Target, pre-mRNA-splicing factor 18 from Sordariomycetes (possibly a single domain): MFGESHRGRLRRYRRLTTVVTAGPIPTTLRLVDEADMKVPETVPQSREERKYLFRQLASYFTMVLREWEAALAREHQQQLAQQKQGEDGSPTGQQQQQLTFASKAAISAMTSSRDNMRPLFRRFEQGDLEDDILRPMVEIVRAAQERRYVDANDGYLRLSIGKAAWPIGVTMVGIHERSAREKLHAGGERSHIMGDEVTRKYLQSIKRCLTFAQVRWPPEDIRQLMG

Starting design, an 89-residue minibinder: SSRRERITRLIVRRRRRQLARLYRKLGDKLSGKNKKKLQQAKEIFDEFLKNRSYSILTGANIAFDAFDDIEDDLPDDVRELYFRLLRRR

Backbone model:
Amino acid sequence: MFGESHRGRLRRYRRLTTVVTAGPIPTTLRLVDEADMKVPETVPQSREERKYLFRQLASYFTMVLREWEAALAREHQQQLAQQKQGEDGSPTGQQQQQLTFASKAAISAMTSSRDNMRPLFRRFEQGDLEDDILRPMVEIVRAAQERRYVDANDGYLRLSIGKAAWPIGVTMVGIHERSAREKLHAGGERSHIMGDEVTRKYLQSIKRCLTFAQVRWPPEDIRQLMG
Amino acid sequence: SSRRERITRLIVRRRRRQLARLYRKLGDKLSGKNKKKLQQAKEIFDEFLKNRSYSILTGANIAFDAFDDIEDDLPDDVRELYFRLLRRR
């Protein structure tokens, strides 16, 4: 069940219920039907299969974001209906105009997540998403499509940790340990992918999509509910 | 449904436990502003567990907004500890 948006959108209540959405992320890709969205277990090697994978990924995220937006809209409508239902000494039209702080934040989170994913859709269109990102993304999406949200979330967390050395390896003991740490820092010419703001923001948006997905498509195995 | 409601409350309880762990383990490494964000997120989850009128995804998203802000501000070695703590069950 989802709450509603920030205050500015609250003042536009009727417009929210009839007009609201910025719609899906625009894309030049021909999206695929839900029956065809399930990504392969690994990134395919052929150029044509990779192009299809990008269509599958774009279609999946488009569906999740659409479902998320629709769920928030339904929750908003139900909340307003409950306010009207309290006619027996009940609230005035002022209650119709006010969304809770939580509802405002929820709509803001969905819209920012959608907006932050626009650059990812450009990468899908261009076919230039590097394997260091694409491979974990496929693992995450496949796990989510199979409702294995603990596995999907773990994929995000592994991606976020990267290969950085253990910071506690520095003991102030000797040159050898300092030298090893210096090599790891110097070898960081391939900066951590989460160091790039655009990349970090759309990966964080995928994490938020997982939070929504586990509510919308709950797993049969409750051990797969991510924390 | 009753099943969906039980699942949703379980998610919120697990996320609240994550927040408490992060506050305990990282509190000394966070700015006062970021500590306040975690405390506010905890209060929102407490409110959701007590009051069934809120969407659980709404509460989760508010807590993740706070974590995203913290993630952007952390030094690399603290950020790594943060993510490792989130991987623990």

The site is mostly helical. The binder's helix 1 lies against the target's C-terminal loop, around Leu225. Helix 3 runs from the target's Ala102 and Ala106 to a basic patch of Arg200, Lys201, Lys207 and Arg208, while helix 4 meets Leu157 and Ile161. Every structure and outcome here is a computed prediction, with no laboratory measurement behind it.

Each mutant is compared with the reference, meaning the best design so far. Substitutions are always in the binder. Residues numbered above 89 belong to the target, and lower numbers belong to the binder unless stated otherwise.

## Mutant 1: Ile56Thr and Arg89Gly

With Ile56Thr and Arg89Gly, predicted affinity is about the same. Thr56 gains a hydrogen bond to the target's Glu75, where isoleucine had no lasting contact, while Gly89 gives up arginine's contact with Val150. The binder shifts, and Arg15 loses its hydrogen bond to Thr211. Gains and losses may cancel, and the starting design remains the reference.

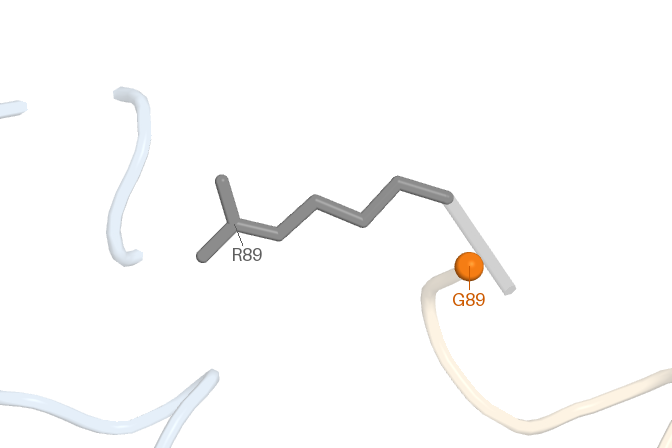
Arg89Gly, with the old binder overlaid on the new pose, the old side chain gray and the new one orange; target residues, otherwise blue, are too distant to appear. Dashes in these pictures mark polar contacts in a single prediction; some don't hold up in repeat predictions, and the text doesn't count them.

## Mutant 2: Thr58Val and Arg88Glu

Carrying Thr58Val and Arg88Glu, the binder is predicted to interact more strongly than the reference. Val58 keeps threonine's contact with Ala102 but leaves Ala106, and neither residue at 88 steadily touches the target. The binder repositions, bringing Leu57 against the target's Glu75 and Arg79 against Trp166. Replacing a hydroxyl with a methyl may suit the alanine-rich surface, though either substitution could be responsible. Both carry forward.

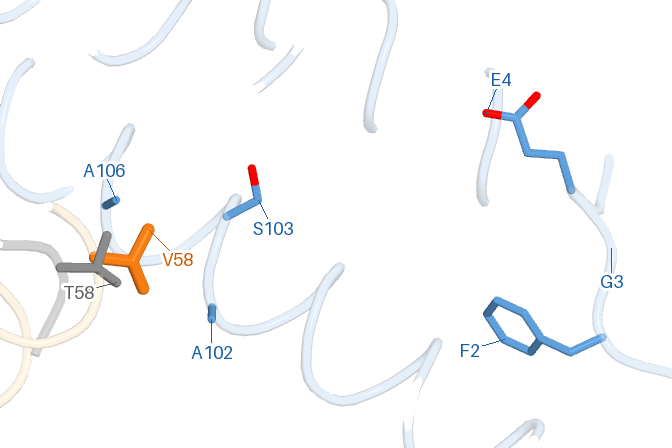
Thr58Val beside the target's Ala102, Ser103 and Ala106.

## Mutant 3: Arg15Ile and Val58Trp

Arg15Ile with Val58Trp is computed to be strongly unfavorable. Ile15 still touches Gly227 but loses arginine's hydrogen bond to its backbone. Trp58 leaves Ala102 for the target's Leu72, Glu75 and Ala106, hydrogen bonding to the glutamate. As the binder moves, Ser55 and Leu57 lose their own contacts with that glutamate, suggesting that the bulky ring displaces its neighbors. The pair is dropped.

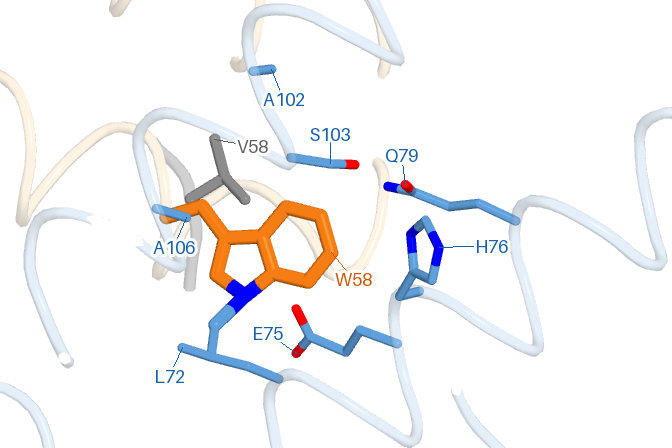
Val58Trp among the target's Leu72, Glu75, Ala102 and Ala106.

## Mutant 4: Asp68Trp and Arg87Gln

Asp68Trp and Arg87Gln appear detrimental to predicted binding. Asp68 forms salt bridges with Lys207 and Arg208; in a shifted pose, tryptophan instead lies against Ser160 and Ile161, its backbone hydrogen bonding to Arg200. Gln87 loses arginine's salt bridge to Asp154 and only grazes Leu157. Either disruption could explain the result, and neither substitution is kept.

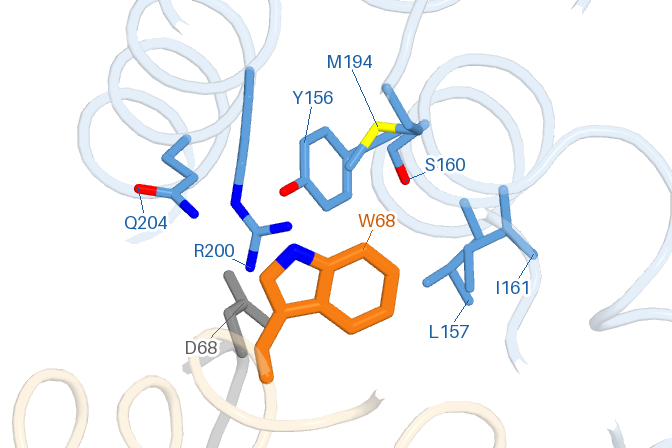
Asp68Trp near the target's Ser160, Ile161 and Arg200, with the old binder overlaid on the new pose.

## Mutant 5: Arg14Lys and Phe83Tyr

The modelled complex bearing Arg14Lys and Phe83Tyr is likely about as tight as the reference. Lys14 retains the contact with Gly227, adds Met226 and hydrogen bonds to the backbone of Leu225. Tyr83 covers Leu157, Ser160 and Ile161 just as phenylalanine does, so its hydroxyl seems to add little. The reference stands.

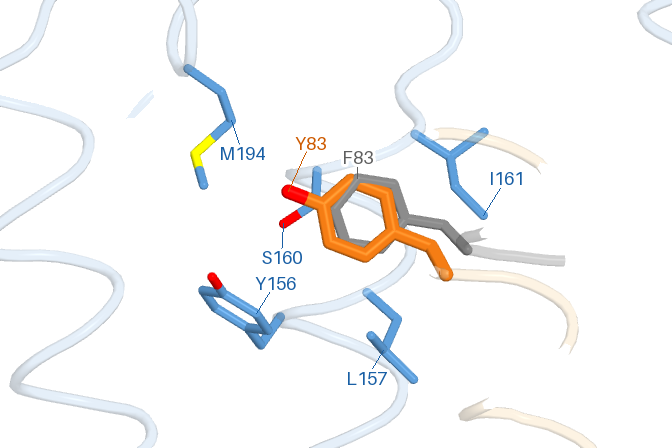
Phe83Tyr against the target's Leu157, Ser160 and Ile161.

## Mutant 6: Asn61Ala and Arg87Leu

Asn61Ala and Arg87Leu are expected to leave the binder better able to bind. Position 61 only brushes the surface around Ala109, before and after. Leu87 gives up the salt bridge to Asp154 but rests against Asp154, Leu157 and Arg158. It also removes a positive charge beside Arg158, a plausible benefit, although Ala61 may contribute too. Both join the reference.

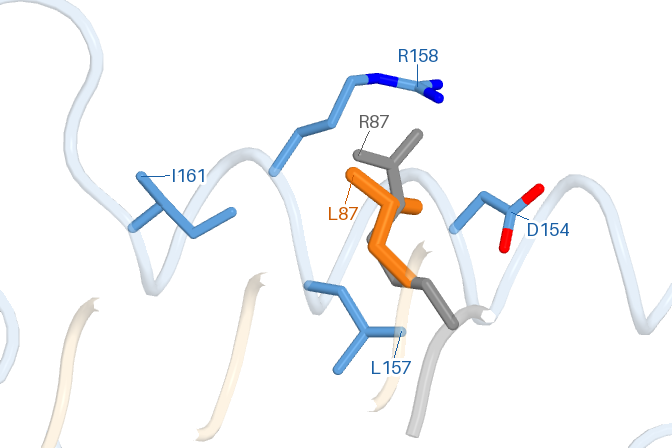
Arg87Leu beside the target's Asp154, Leu157 and Arg158.

## Mutant 7: Glu71Ile and Arg79Ser

With Glu71Ile and Arg79Ser, predicted affinity worsens. Glu71 hydrogen bonds to Tyr156 and Gln204 and forms a salt bridge with Lys207, none of which an isoleucine side chain can do. Ser79 removes a like charge near Arg200 but loses contact with Met194. The binder shifts, and Asp68 also parts from Lys207. The broken polar network is a likely cause, and the pair is discarded.

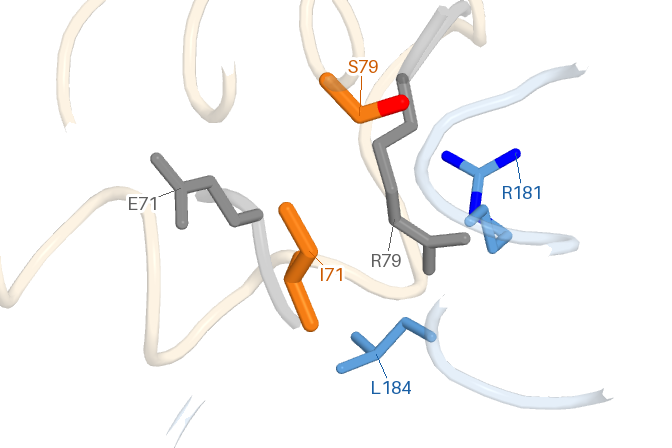
Glu71Ile and Arg79Ser with the target's Arg181 and Leu184, the old binder overlaid on the new pose.

## Mutant 8: Ile56Pro and Phe64Gln

Carrying Ile56Pro and Phe64Gln, the binder forms a stronger predicted interaction. Pro56, like isoleucine, only skims the target's Glu75. Phe64 leans on the target's Trp68, Arg208 and Thr211, whereas glutamine lies along Lys207 and Arg208 and hydrogen bonds to Thr211. An amide may better suit this polar patch, and proline may steady the start of helix 3. Both carry forward.

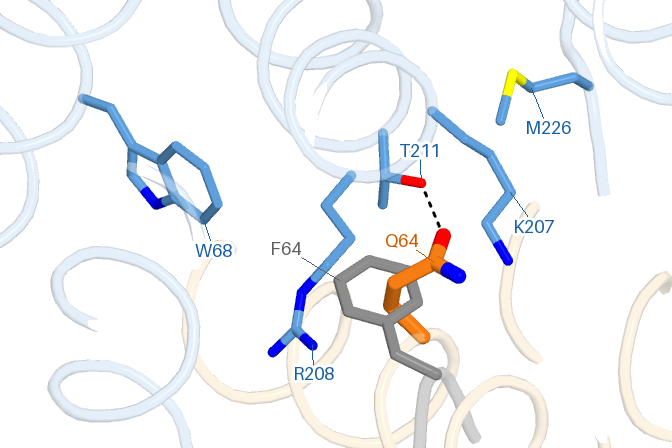
Phe64Gln among the target's Trp68, Lys207, Arg208 and Thr211.

## Mutant 9: Phe83Tyr and Leu87Tyr

Phe83Tyr with Leu87Tyr is predicted to be highly unfavorable. Tyr83 trades Leu157 for Met194, while Tyr87 leaves Asp154 and Arg158 to touch Asn153 and hydrogen bond to Lys207. Arg84 loses Ile161. Since Phe83Tyr is tolerated in mutant 5, suspicion falls on the large ring at 87, or on the two tyrosines together. Neither is kept.

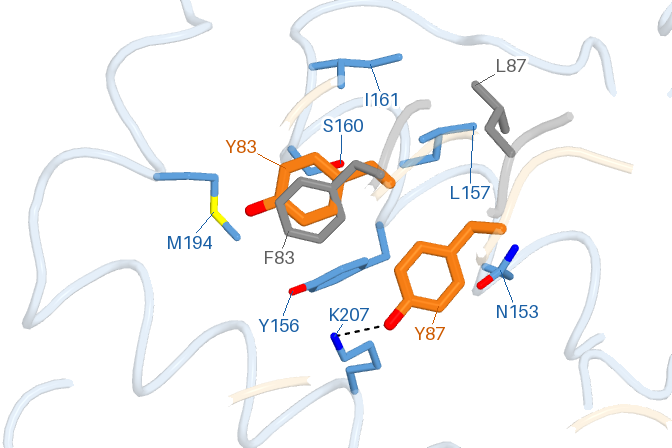
Phe83Tyr and Leu87Tyr near the target's Asn153, Leu157, Met194 and Lys207, with the old binder overlaid on the new pose.

## Mutant 10: Arg24Lys and Asp65Thr

Arg24Lys and Asp65Thr appear inconsequential for predicted binding. Position 24 makes no lasting contact either way. Thr65 exchanges a salt bridge with Arg208 for contact with Ala109. Asp68 loses its bridge to Lys207, but Glu71 gains one to Arg200, which may compensate. The reference is unchanged.

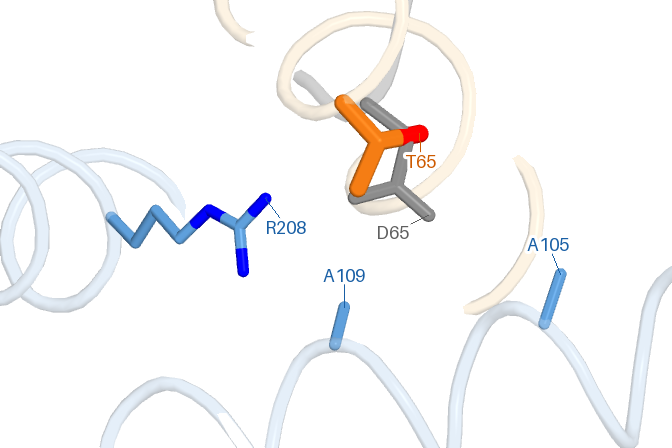
Asp65Thr near the target's Ala105, Ala109 and Arg208.

## Mutant 11: Tyr54Phe and Asp68Asn

With Tyr54Phe and Asp68Asn, the modelled complex is likely no tighter or looser. In its loop, Phe54 keeps Ala102 and swaps Leu99 for Gln98. Asn68 stays against Gln204 but loses the salt bridges to Lys207 and Arg208. That charge seems dispensable here, so mutant 4 may suffer instead from tryptophan's bulk or from Gln87. The reference stays.

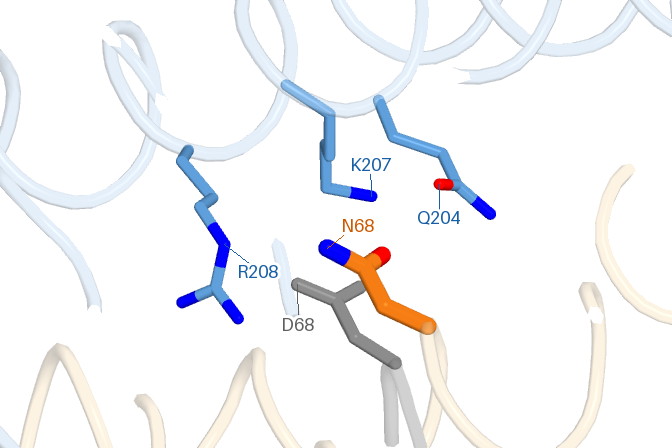
Asp68Asn beside the target's Gln204, Lys207 and Arg208.

## Mutant 12: Asp77Glu and Glu80Ile

Asp77Glu and Glu80Ile, both in helix 4, are expected to leave the binder about as able to bind. Neither acid at 77 engages the target. Glu80 only grazes Ile161, while isoleucine settles against Ala164 and Trp166. The contacts do not explain why this extra packing brings no gain. Neither is adopted.

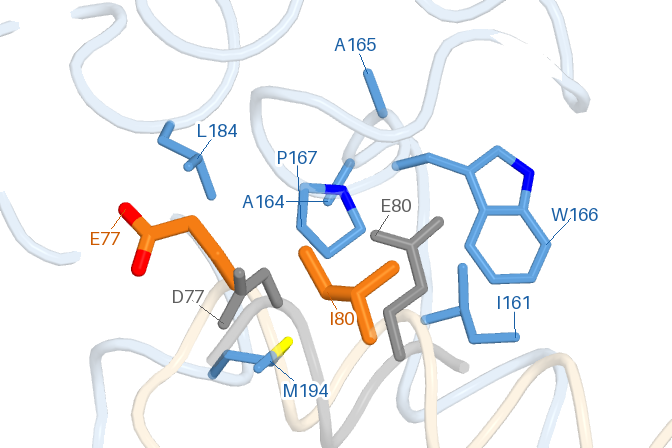
Glu80Ile and Asp77Glu with the target's Ile161, Ala164 and Trp166.

## Mutant 13: Leu57Glu and Glu80Gln

With Leu57Glu and Glu80Gln, predicted affinity is maintained. On the target, Glu57 keeps leucine's contacts with Ala71 and Phe212, loses Leu72 and Glu75, and adds Val215. Its methylene groups may partly stand in for leucine. Gln80 replaces a glancing contact with a hydrogen bond to the backbone of Ser160. The reference holds.

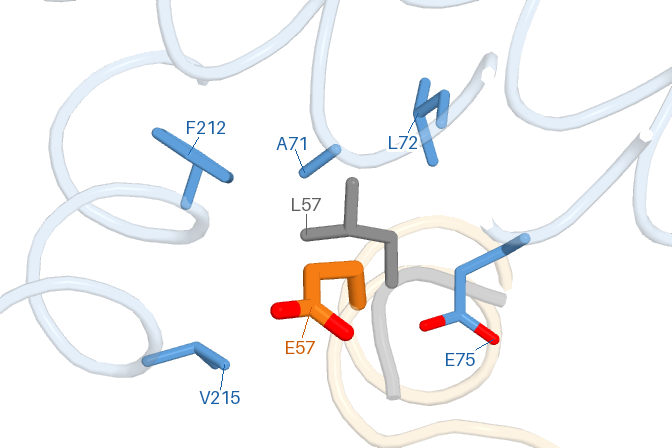
Leu57Glu among the target's Ala71, Glu75, Phe212 and Val215.

## Mutant 14: Ile7Phe and Asp65His

Carrying Ile7Phe and Asp65His, the binder roughly matches the reference in predicted strength. Phe7 keeps Pro218 and Leu225 and exchanges Val215 for Pro219 and Ile222. His65 loses the Arg208 salt bridge and finds no steady partner, again suggesting that this bridge is optional. Neither carries forward.

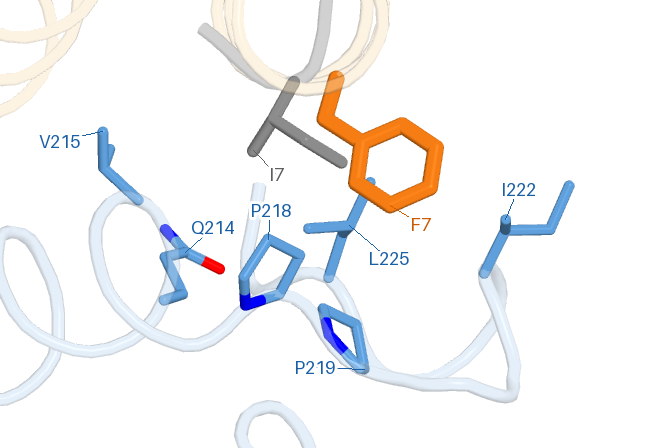
Ile7Phe against the target's Pro218, Pro219, Ile222 and Leu225.

## Mutant 15: Asp72Asn and Asp76Pro

Asp72Asn with Asp76Pro has no clear effect on computed binding. Asn72 gives up salt bridges to Arg200 and Lys201, but hydrogen bonds to Arg200 and still to Gln204, which may be enough. Position 76 has no stable contact before or after. The reference remains.

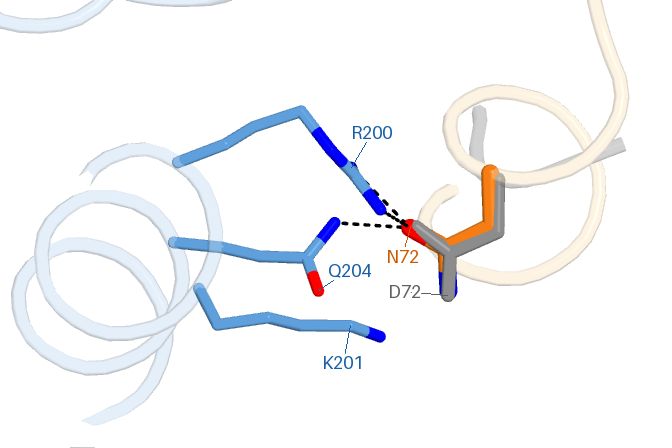
Asp72Asn beside the target's Arg200, Lys201 and Gln204.

## Mutant 16: Ile11Trp and Leu57His

Ile11Trp and Leu57His appear neutral for predicted binding. Trp11 moves from Gln214 and Leu225 to Thr211 and hydrogen bonds to the backbone of Met226. His57 preserves most of leucine's contacts, trading the target's Leu72 for Val215 and Arg216. Arg14 and Arg15 each lose a hydrogen bond, perhaps offsetting the gains. Both substitutions are set aside.

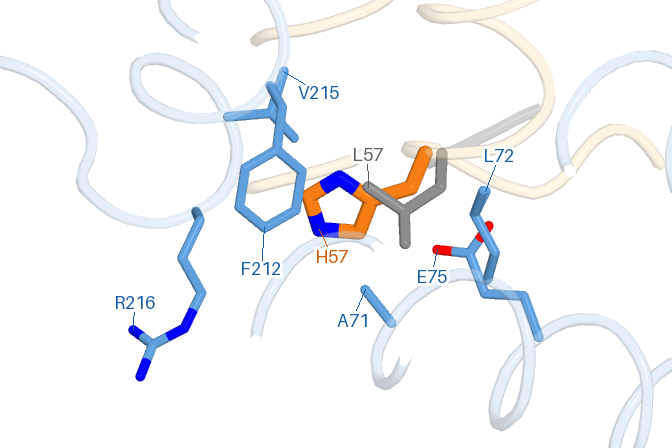
Leu57His among the target's Ala71, Glu75, Phe212 and Arg216.

## Mutant 17: Arg3Glu and Val58Ala

The modelled complex bearing Arg3Glu and Val58Ala is likely about as tight as the reference. Glu3 only brushes Pro218, where arginine rests against it. Ala58 touches Ala102 as valine does, so a small side chain seems sufficient. Neither is retained.

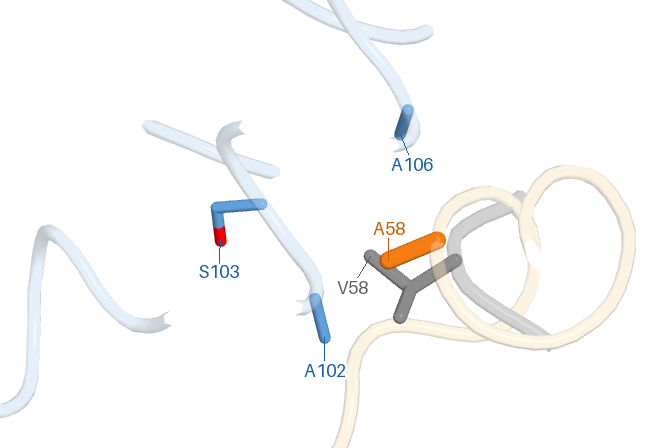
Val58Ala beside the target's Ala102, Ser103 and Ala106.

## What this target wants

The best design is mutant 8, which carries Ile56Pro, Thr58Val, Asn61Ala, Phe64Gln, Arg87Leu and Arg88Glu. It is predicted to bind far better than the start, with a confidently modelled interface.

Final sequence: SSRRERITRLIVRRRRRQLARLYRKLGDKLSGKNKKKLQQAKEIFDEFLKNRSYSPLVGAAIAQDAFDDIEDDLPDDVRELYFRLLLER

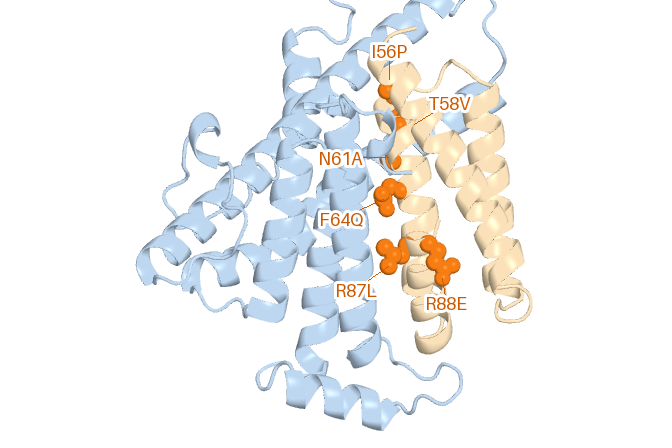
The final complex, with the target pale blue, the binder pale orange and side chains that differ from the start as orange spheres.

Because substitutions come in pairs, preferences at single positions are inferences. Along helix 3, the predictions favor small nonpolar residues at 58 and 61, facing the target's alanines, then polar residues toward the basic patch. These include glutamine at 64, bonding to Thr211, and glutamate at 71, linking Tyr156, Gln204 and Lys207. The charges at 65, 68 and 72 each seem expendable, though their joint removal is untested, and position 57 accepts leucine, glutamate or histidine against Phe212.

On either side, the favored design uses hydrophobic residues at 7, 10 and 11 around Leu225, with Arg14 and Arg15 hydrogen bonding to the target's backbone, and places Phe83, Leu86 and Leu87 over Leu157. The predictions argue against bulky aromatics at 58, 68 and 87, and against replacing the hydrogen bonding side chains at 15 and 71 with isoleucine.